Scientist: The target is the HTH-type transcriptional regulator Xre from Clostridium, possibly just one domain of it: MIKNNLKKLRGDLSQKTIADYVGITQQQYSNIERGDRIPSFGVALKLSHFFKKPIEEIFFTIIDNKQLSRTKRREAI

The starting binder is a nanobody, numbered sequentially along its chain: QVQLVESGGGLVQAGGSLRLSCTASGRTSSVNRMAWFRQAPGKERDRVSAILLHLGLPWYHDSVKGRFTISRDNAKNTVYLQMNSLKPEDTAVYYCAAWEYGGDGTESSYAYWGQGTQVTVSS

Predicted complex (target, then binder):
């Protein structure tokens, strides 16, 4: 299952602002942000450029997320 | 640490124009989103405009769209707000702010703020 942090990255920007930059409808962007739809590779690259973040910092798997959380918590202790 | 300094405020008659500037210093390489806020006496602070610095991509609150223009000069670490067709309702202290993405488990927010510059529009 692929998750994302688009809502956190978007913050105070509107969904329409991002959708217009990426070249999709606001509804299509909303579906991606909610996790109801996986973006095409081209859309993912434009999102990466819009936020100035690598794709793997925007989209991640449940398994990767659990492993990252355990690693960071152990290093902090 | 990012320090923000605003300038360009003042007194102007309705219909006039002002240009605000905000210069960032410190760890400016981490700053990619900046915004202008304003707060009138007795009112909440409102976001007026924002810009993504690496794209030059602006956003405007509907109440200022068409009258205000946000821009940047990345070489000077400076963001501008050109305010045209000013109305008495635009009277406020204007603040520059810089966005910081949160780390693990923390919210992203406008973490850095300037001291504000007063804009007064007389009728």
């Amino acid at each position: 299952m692929i998750k994302n942090n688009l809502k956190k990255l978007r913050g105070d920007l509107s969904q329409k602002t991002i959708a217009d930059y990426v070249g999709i409808t606001q509804q299509q962007y909303s579906n991606i942000e909610r996790g109801d739809r996986i973006p095409s590779f081209g859309v993912a690259l434009k999102l990466s450029h819009f936020f100035k973040k690598p794709i793997e910092e925007i989209f991640f798997t449940i398994i990767d997320n659990k492993q990252l959380s355990r690693t960071k918590r152990r290093e902090a202790i | 640490q990012v320090q923000l300094v605003e300038s360009g405020g003042g007194l102007v008659q309705a219909g006039g124009s002002l240009r605000l500037s905000c210069t960032a210093s410190g760890r400016t390489s981490s700053v990619n989103r900046m915004a202008w806020f304003r707060q009138a006496p007795g009112k909440e602070r409102d976001r007026v405009s924002a810009i993504l610095l690496h794209l030059g991509l602006p956003w405007y609150h509907d109440s200022v769209k068409g009258r205000f223009t946000i821009s940047r000069d990345n070489a000077k670490n400076t963001v501008y707000l050109q305010m045209n067709s000013l109305k008495p309702e635009d009277t406020a202290v204007y603040y520059c702010a810089a966005w910081e993405y949160g780390g693990d488990g923390t919210e992203s927010s406008y973490a850095y703020w300037g001291q504000g510059t007063q804009v007064t529009v007389s009728s």

Where do the two meet?

Colleague: All the structures and binding effects here are computed, and none is measured. The site includes the target's helix-and-loop stretch from Lys8 to Ser14, and a patch around Tyr21 and His49 to Lys53. The binder's Arg33, Arg47 and Tyr110 surround target Asp12, CDR2 covers target Phe50, and CDR3 runs past target Lys8 and Gly11. This is our initial working design.

Scientist: Would His54Gly/Trp99Phe be a gain or a loss for binding?

Colleague: A predicted loss, so we keep the start. His54 in CDR2 hydrogen-bonds to the backbone of target His49 and Phe50 and rests against Lys52, while Trp99 in CDR3 lies over target Gly11. Glycine removes one side chain and phenylalanine shrinks the other. The candidate has no reliable pose, and either mutation could be responsible.

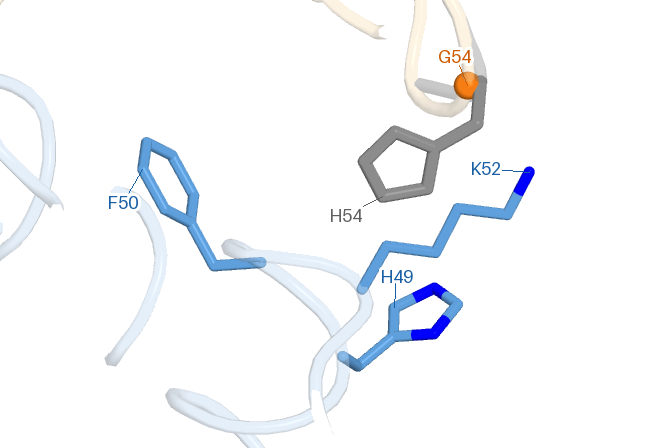
His54Gly overlaid on the earlier pose near target His49, Phe50 and Lys52, with the old side chain gray, the new orange and target residues blue. These views use one predicted model apiece and draw its polar contacts as dashes; a bond that most other predictions lack is treated as absent in the text.

Scientist: Does Tyr101Phe/Tyr110Arg reduce the binder's hold?

Colleague: Yes, the predicted hold is much reduced, and we drop it. In CDR3, Tyr101 lies against target Leu9 and Lys53, and Tyr110 hydrogen-bonds to target Asp12. Arginine might seem to suit an aspartate, but it could crowd positive charge beside the binder's two arginines. Without a trustworthy pose, that remains a guess.

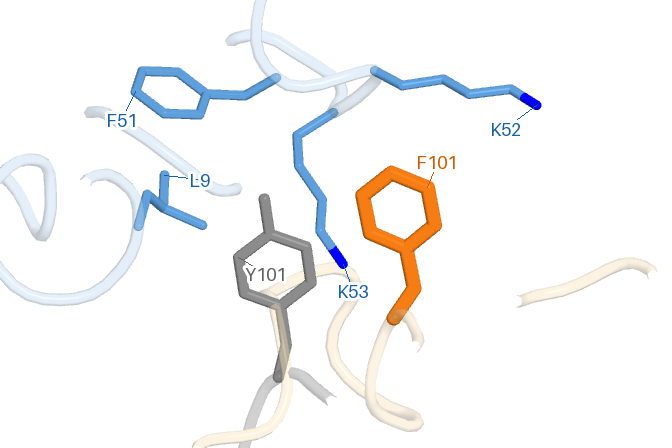
Tyr101Phe overlaid on the earlier pose, with target Leu9, Phe51, Lys52 and Lys53.

Scientist: Is Asn32Ile/Leu57Ile better, worse or the same as the working design?

Colleague: Better, as modelled, and it becomes the working design. Leu57 in CDR2 contacts target Phe50, and isoleucine reaches Tyr21 too. Position 32 in CDR1 only grazes target Phe51 and Lys52, before and after. The binder's Tyr101 also gains a hydrogen bond to the target's Phe51 backbone. Broader hydrophobic contact may help, though neither mutation is isolated.

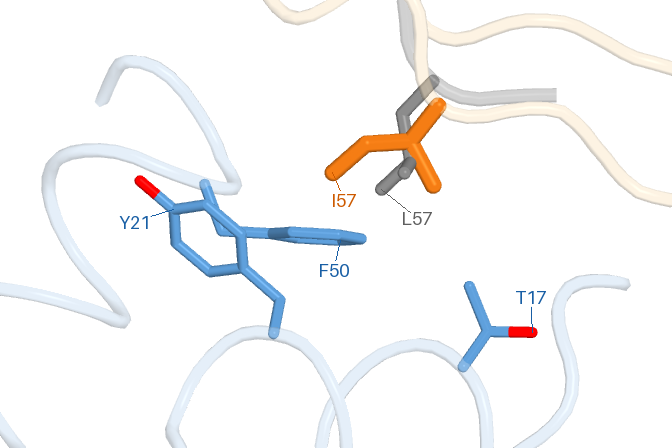
Leu57Ile beside target Thr17, Tyr21 and Phe50.

Scientist: What's the verdict on Trp99Tyr/Ser108Arg?

Colleague: Unfavourable, with much weaker predicted binding, so neither stays. Glycine has no side chain, which lets a broad ring like Trp99 lie close over target Gly11. Tyrosine merely brushes Gly11 and Lys8. Ser108 in CDR3 skims target Lys8, whereas arginine finds no lasting contact, perhaps because the two positive charges repel.

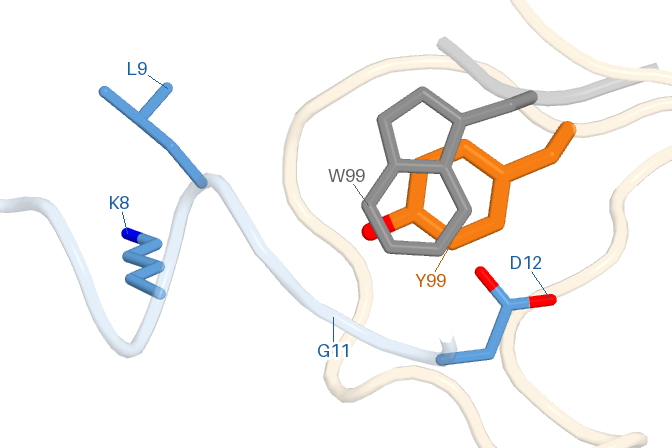
Trp99Tyr with target Lys8, Leu9, Gly11 and Asp12.

Scientist: What's the likely effect of Arg33Asp/His54Asp?

Colleague: Likely a large loss in binding, and we leave it. Arg33 in CDR1 forms a salt bridge with target Asp12, hydrogen-bonds to the backbone of Leu9 and Arg10, and leans on Leu13. Aspartate would put like charges together and cannot donate those bonds. The binder also gives up the His54 ring, and no dependable pose emerges.

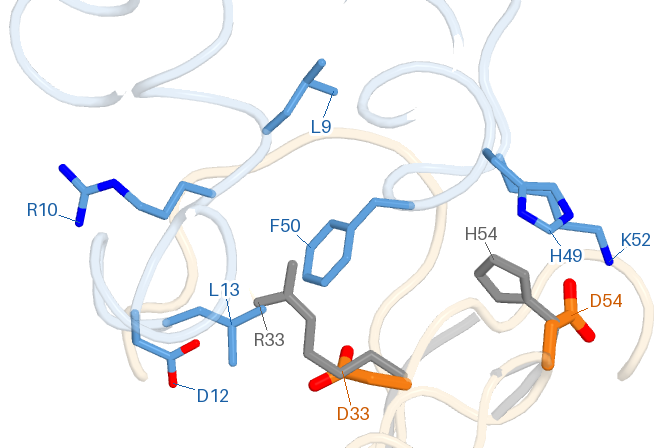
Arg33Asp/His54Asp overlaid on the earlier pose, with target Leu9, Arg10, Asp12, Leu13, His49, Phe50 and Lys52.

Scientist: Would His54Gln/Trp59Gln be a gain or a loss?

Colleague: A large predicted loss, so the working design stands. Glutamine can donate hydrogen bonds, but lacks the ring that His54 sets against target Lys52. Trp59 in CDR2 has only glancing contact with target Leu13, Ser14 and Thr17. That suggests position 54 has more to lose, but the pose is too uncertain to tell.

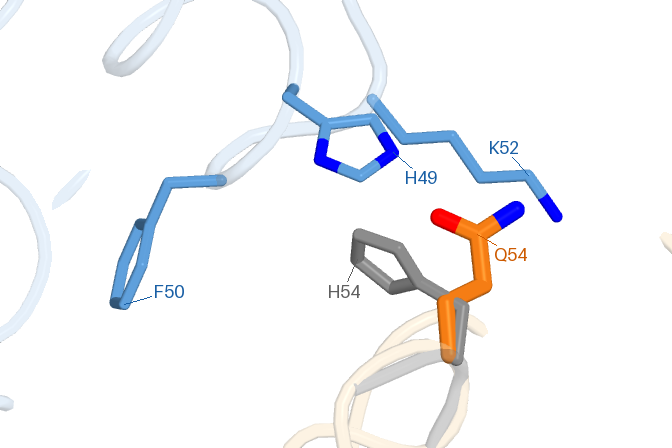
His54Gln overlaid on the earlier pose beside target His49, Phe50 and Lys52.

Scientist: Does Ile57Leu/Trp59Glu reduce the hold?

Colleague: No, the predicted hold becomes much firmer, and we carry both forward. Where tryptophan only grazes the target, Glu59 fits against Leu13 and hydrogen-bonds to the Ser14 backbone and the Ser14 and Thr17 side chains. A carboxylate suits such a cluster of backbone amide and hydroxyl donors. The restored Leu57 keeps contact with target Tyr21 and Phe50, so glutamate is the likelier cause, though the two arrive together.

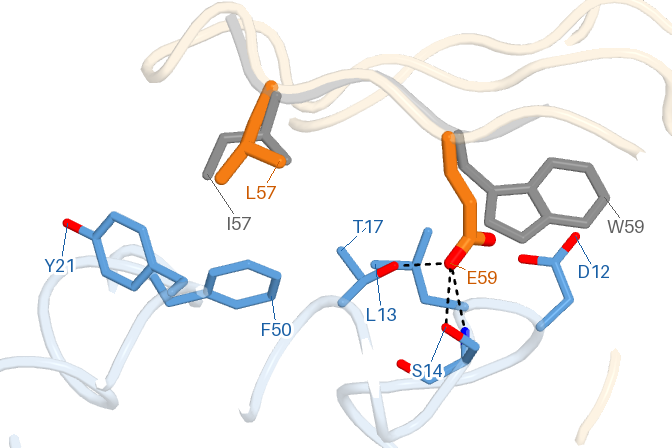
Trp59Glu/Ile57Leu with target Asp12, Leu13, Ser14, Thr17, Tyr21 and Phe50.

Scientist: Is Glu59Pro/Gly102Asp better, worse or the same?

Colleague: Much worse in the prediction, so we reject it. Proline's side chain cannot accept hydrogen bonds, and the contacts with target Leu13, Ser14 and Thr17 disappear. Gly102 in CDR3 has no stable contact by now, and aspartate only brushes target Lys53. The binder's Ile32 settles against target Lys52, evidently too little to compensate.

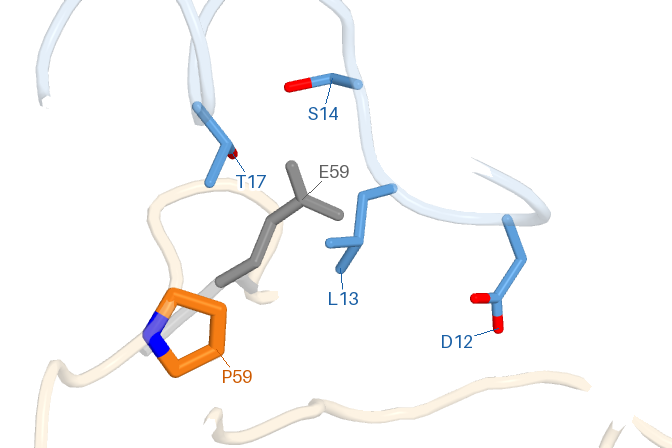
Glu59Pro near target Asp12, Leu13, Ser14 and Thr17.

Scientist: What's the verdict on Ile32Asp/Ser108Pro?

Colleague: Favourable: predicted binding improves, and this becomes the working design. Neither old residue has a steady contact. Pro108 now rests against target Lys8 and may stiffen CDR3, while Asp32 lightly touches target Lys52, a complementary charge. The gain comes even though the binder's His54 and Tyr101 lose their hydrogen bonds to the backbone of target Phe50 and Phe51, respectively. Either mutation could account for it.

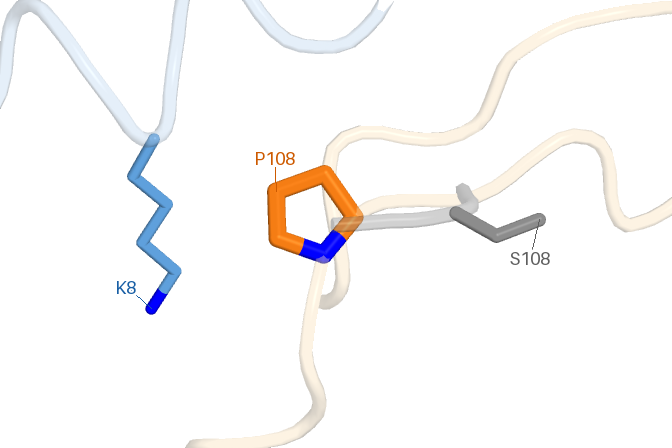
Ser108Pro beside target Lys8, with the old binder overlaid on the new pose.

Scientist: What's the likely effect of Leu52Ile/Trp99Leu?

Colleague: Likely a loss in binding, so neither is kept. In CDR2, Ile52 retains leucine's contact with target Phe50 and adds Leu13. Elsewhere, the binder's Glu107 meets target Lys8 and His54 regains its bond to target Phe50. But Leu99 leaves target Gly11 and scarcely reaches Asp12, so I suspect losing the flat ring outweighs those additions.

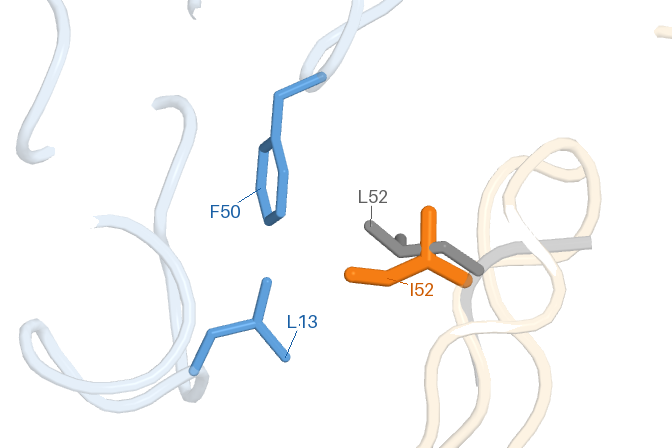
Leu52Ile with target Leu13 and Phe50.

Scientist: Would Leu55Asn/Trp99His be a gain or a loss?

Colleague: A large loss is predicted, and the working design stays. Leu55 in CDR2 nestles against the rings of target Tyr21 and Phe50, which polar asparagine hardly touches. His99 gives up target Gly11 for a faint contact with Asp12. Both mutations shed hydrophobic surface, a plausible cause, even though His54 recovers its bond to target Phe50.

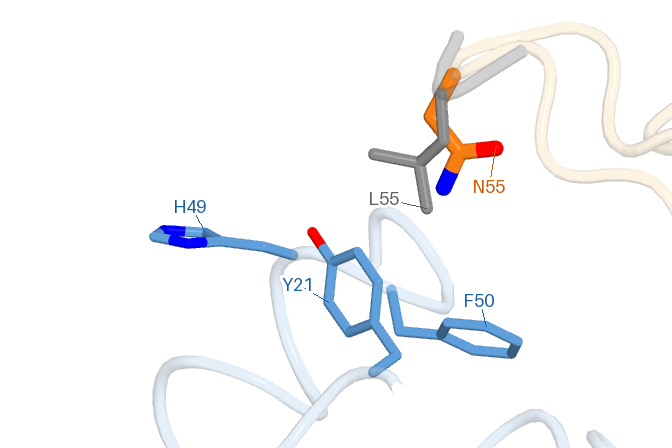
Leu55Asn near target Tyr21, His49 and Phe50.

Scientist: Does Leu55Arg/Asp104Ser reduce the hold?

Colleague: Yes, the modelled hold drops sharply, so we discard it. Arg55 leaves the aromatic pair to lie against target His49 and hydrogen-bond to its backbone, while the binder's His54 loses its own bond there. In the working design, Asp104 in CDR3 forms a salt bridge with target Arg74, and neutral serine loses that contact. Both changes could contribute.

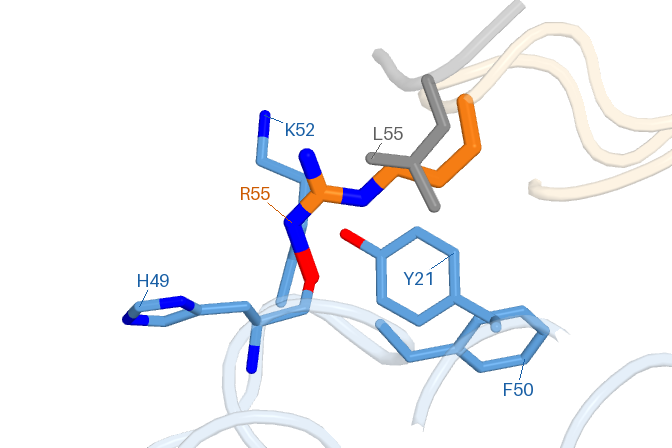
Leu55Arg with target Tyr21, His49, Phe50 and Lys52.

Scientist: Is Leu57Asn/Tyr110Arg better, worse or the same?

Colleague: Much worse, by prediction, and it is set aside. Asparagine puts a polar group where Leu57 meets target Phe50, and arginine replaces the tyrosine that both contacts and hydrogen-bonds to target Asp12. As with the earlier Tyr110Arg candidate, there is no credible pose. That casts suspicion on Arg110, though it never appears alone.

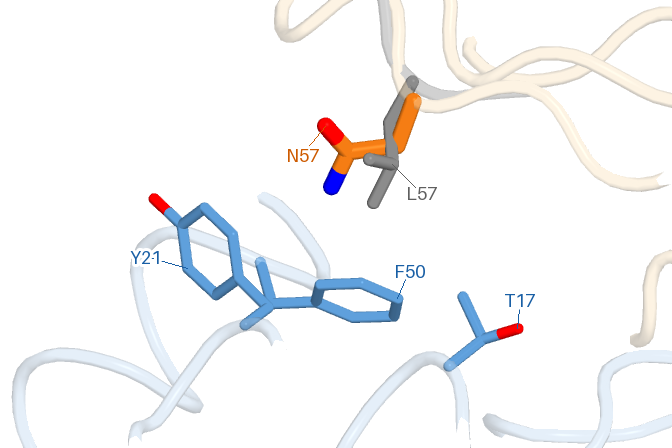
Leu57Asn overlaid on the earlier pose, with target Thr17, Tyr21 and Phe50.

Scientist: What's the verdict on Glu59Trp/Asp104Gly?

Colleague: Unfavourable, with far weaker predicted binding, so both acids stay. Tryptophan only skims target Asp12 and Ser14, losing glutamate's hydrogen bonds to Ser14 and Thr17. Glycine abandons the salt bridge to target Arg74. The binder's His54 regains its bond to target Phe50, but that seems small beside the loss of two polar anchors.

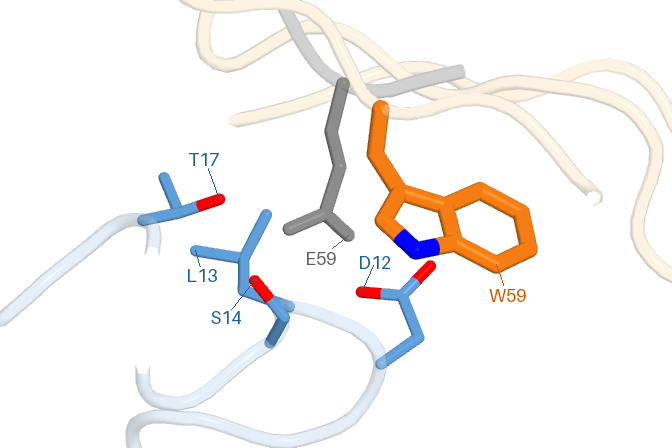
Glu59Trp beside target Asp12, Leu13, Ser14 and Thr17.

Scientist: What's the likely effect of Arg33Glu/Glu59Trp?

Colleague: Likely a large loss in binding, and we keep neither. Glu33 would face target Asp12 with a negative charge in place of a salt bridge, and Trp59 lacks the carboxylate that engages target Ser14 and Thr17. No convincing pose results. Earlier designs do have a pose with Trp59, which points toward the charge reversal as the reason it disappears.

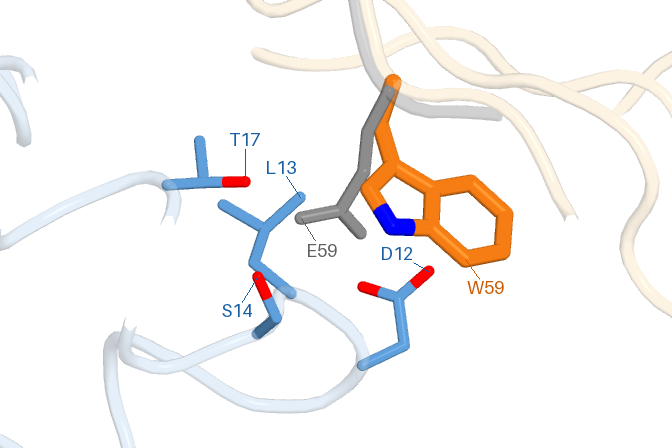
Glu59Trp overlaid on the earlier pose, with target Asp12, Leu13, Ser14 and Thr17.

Scientist: Would Asp32Asn/Pro108Asp be a gain or a loss?

Colleague: Neither one. Predicted binding is about the same, so the working design remains. Asn32 grazes target Lys52 as aspartate does. Asp108 keeps proline's contact with target Lys8 and adds a salt bridge, while the binder's His54 and Tyr101 gain bonds to the backbone of target Phe50 and Leu9, respectively. These additions bring no clear benefit, perhaps because an exposed salt bridge competes with water.

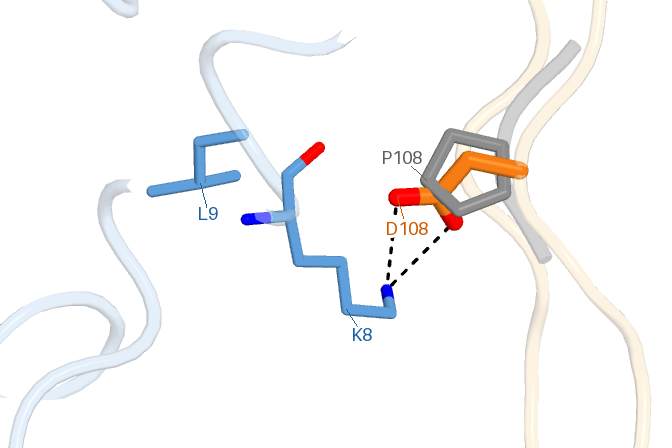
Pro108Asp with target Lys8 and Leu9.

Scientist: Does His54Arg/Thr106Ser reduce the hold?

Colleague: Yes, the predicted hold is greatly reduced, and we drop it. Yet Arg54 keeps histidine's contacts with target His49 and Lys52 and adds a bond to the Phe50 backbone. The binder's Tyr101 gains one to target Leu9, and Ser106 in CDR3 loses only threonine's faint touch on target Lys8. The contacts don't explain this result.

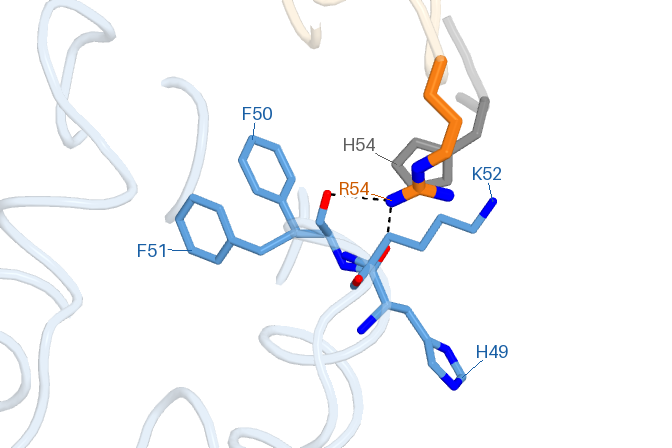
His54Arg beside target His49, Phe50, Phe51 and Lys52.

Scientist: Which design is best overall?

Colleague: The working design, which differs from the start by Asn32Asp/Trp59Glu/Ser108Pro. It is predicted to bind far better than the start, with a confidently modelled interface.

Its sequence is: QVQLVESGGGLVQAGGSLRLSCTASGRTSSVDRMAWFRQAPGKERDRVSAILLHLGLPEYHDSVKGRFTISRDNAKNTVYLQMNSLKPEDTAVYYCAAWEYGGDGTEPSYAYWGQGTQVTVSS

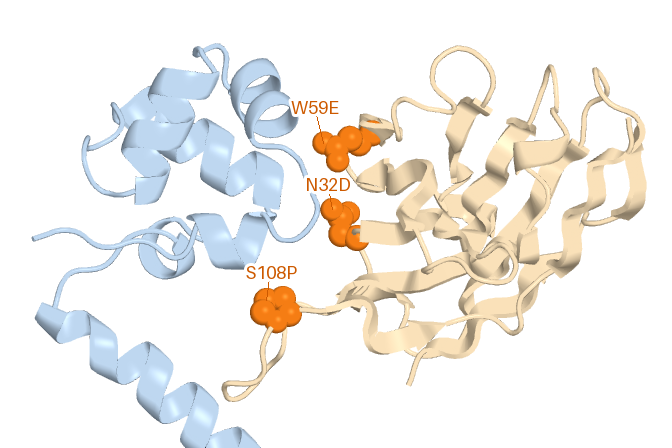
The whole final complex, with the target pale blue, the binder pale orange and side chains that differ from the start as orange spheres.

Scientist: So what does this target want from a binder?

Colleague: The predictions favor surrounding target Asp12 with the binder's Arg33, Arg47 and Tyr110, and giving target Ser14 and Thr17 a hydrogen-bond acceptor, Glu59. They favor hydrophobic side chains at binder positions 52, 55 and 57 around target Phe50 and Tyr21, Trp99 over target Gly11, and Tyr101 against target Leu9 and Lys53. His54 suits the target's His49 backbone, and Asp104 pairs with target Arg74. There seems to be more freedom at binder positions 32 and 108, with either proline or aspartate able to meet target Lys8.

They argue against acids at binder position 33, polar residues at 55 or 57, arginine at 108 or 110, smaller side chains at 99, and replacing His54, Glu59 or Asp104. Every candidate pairs two mutations, so each preference is an inference, and extra hydrogen bonds alone do not guarantee better predicted binding.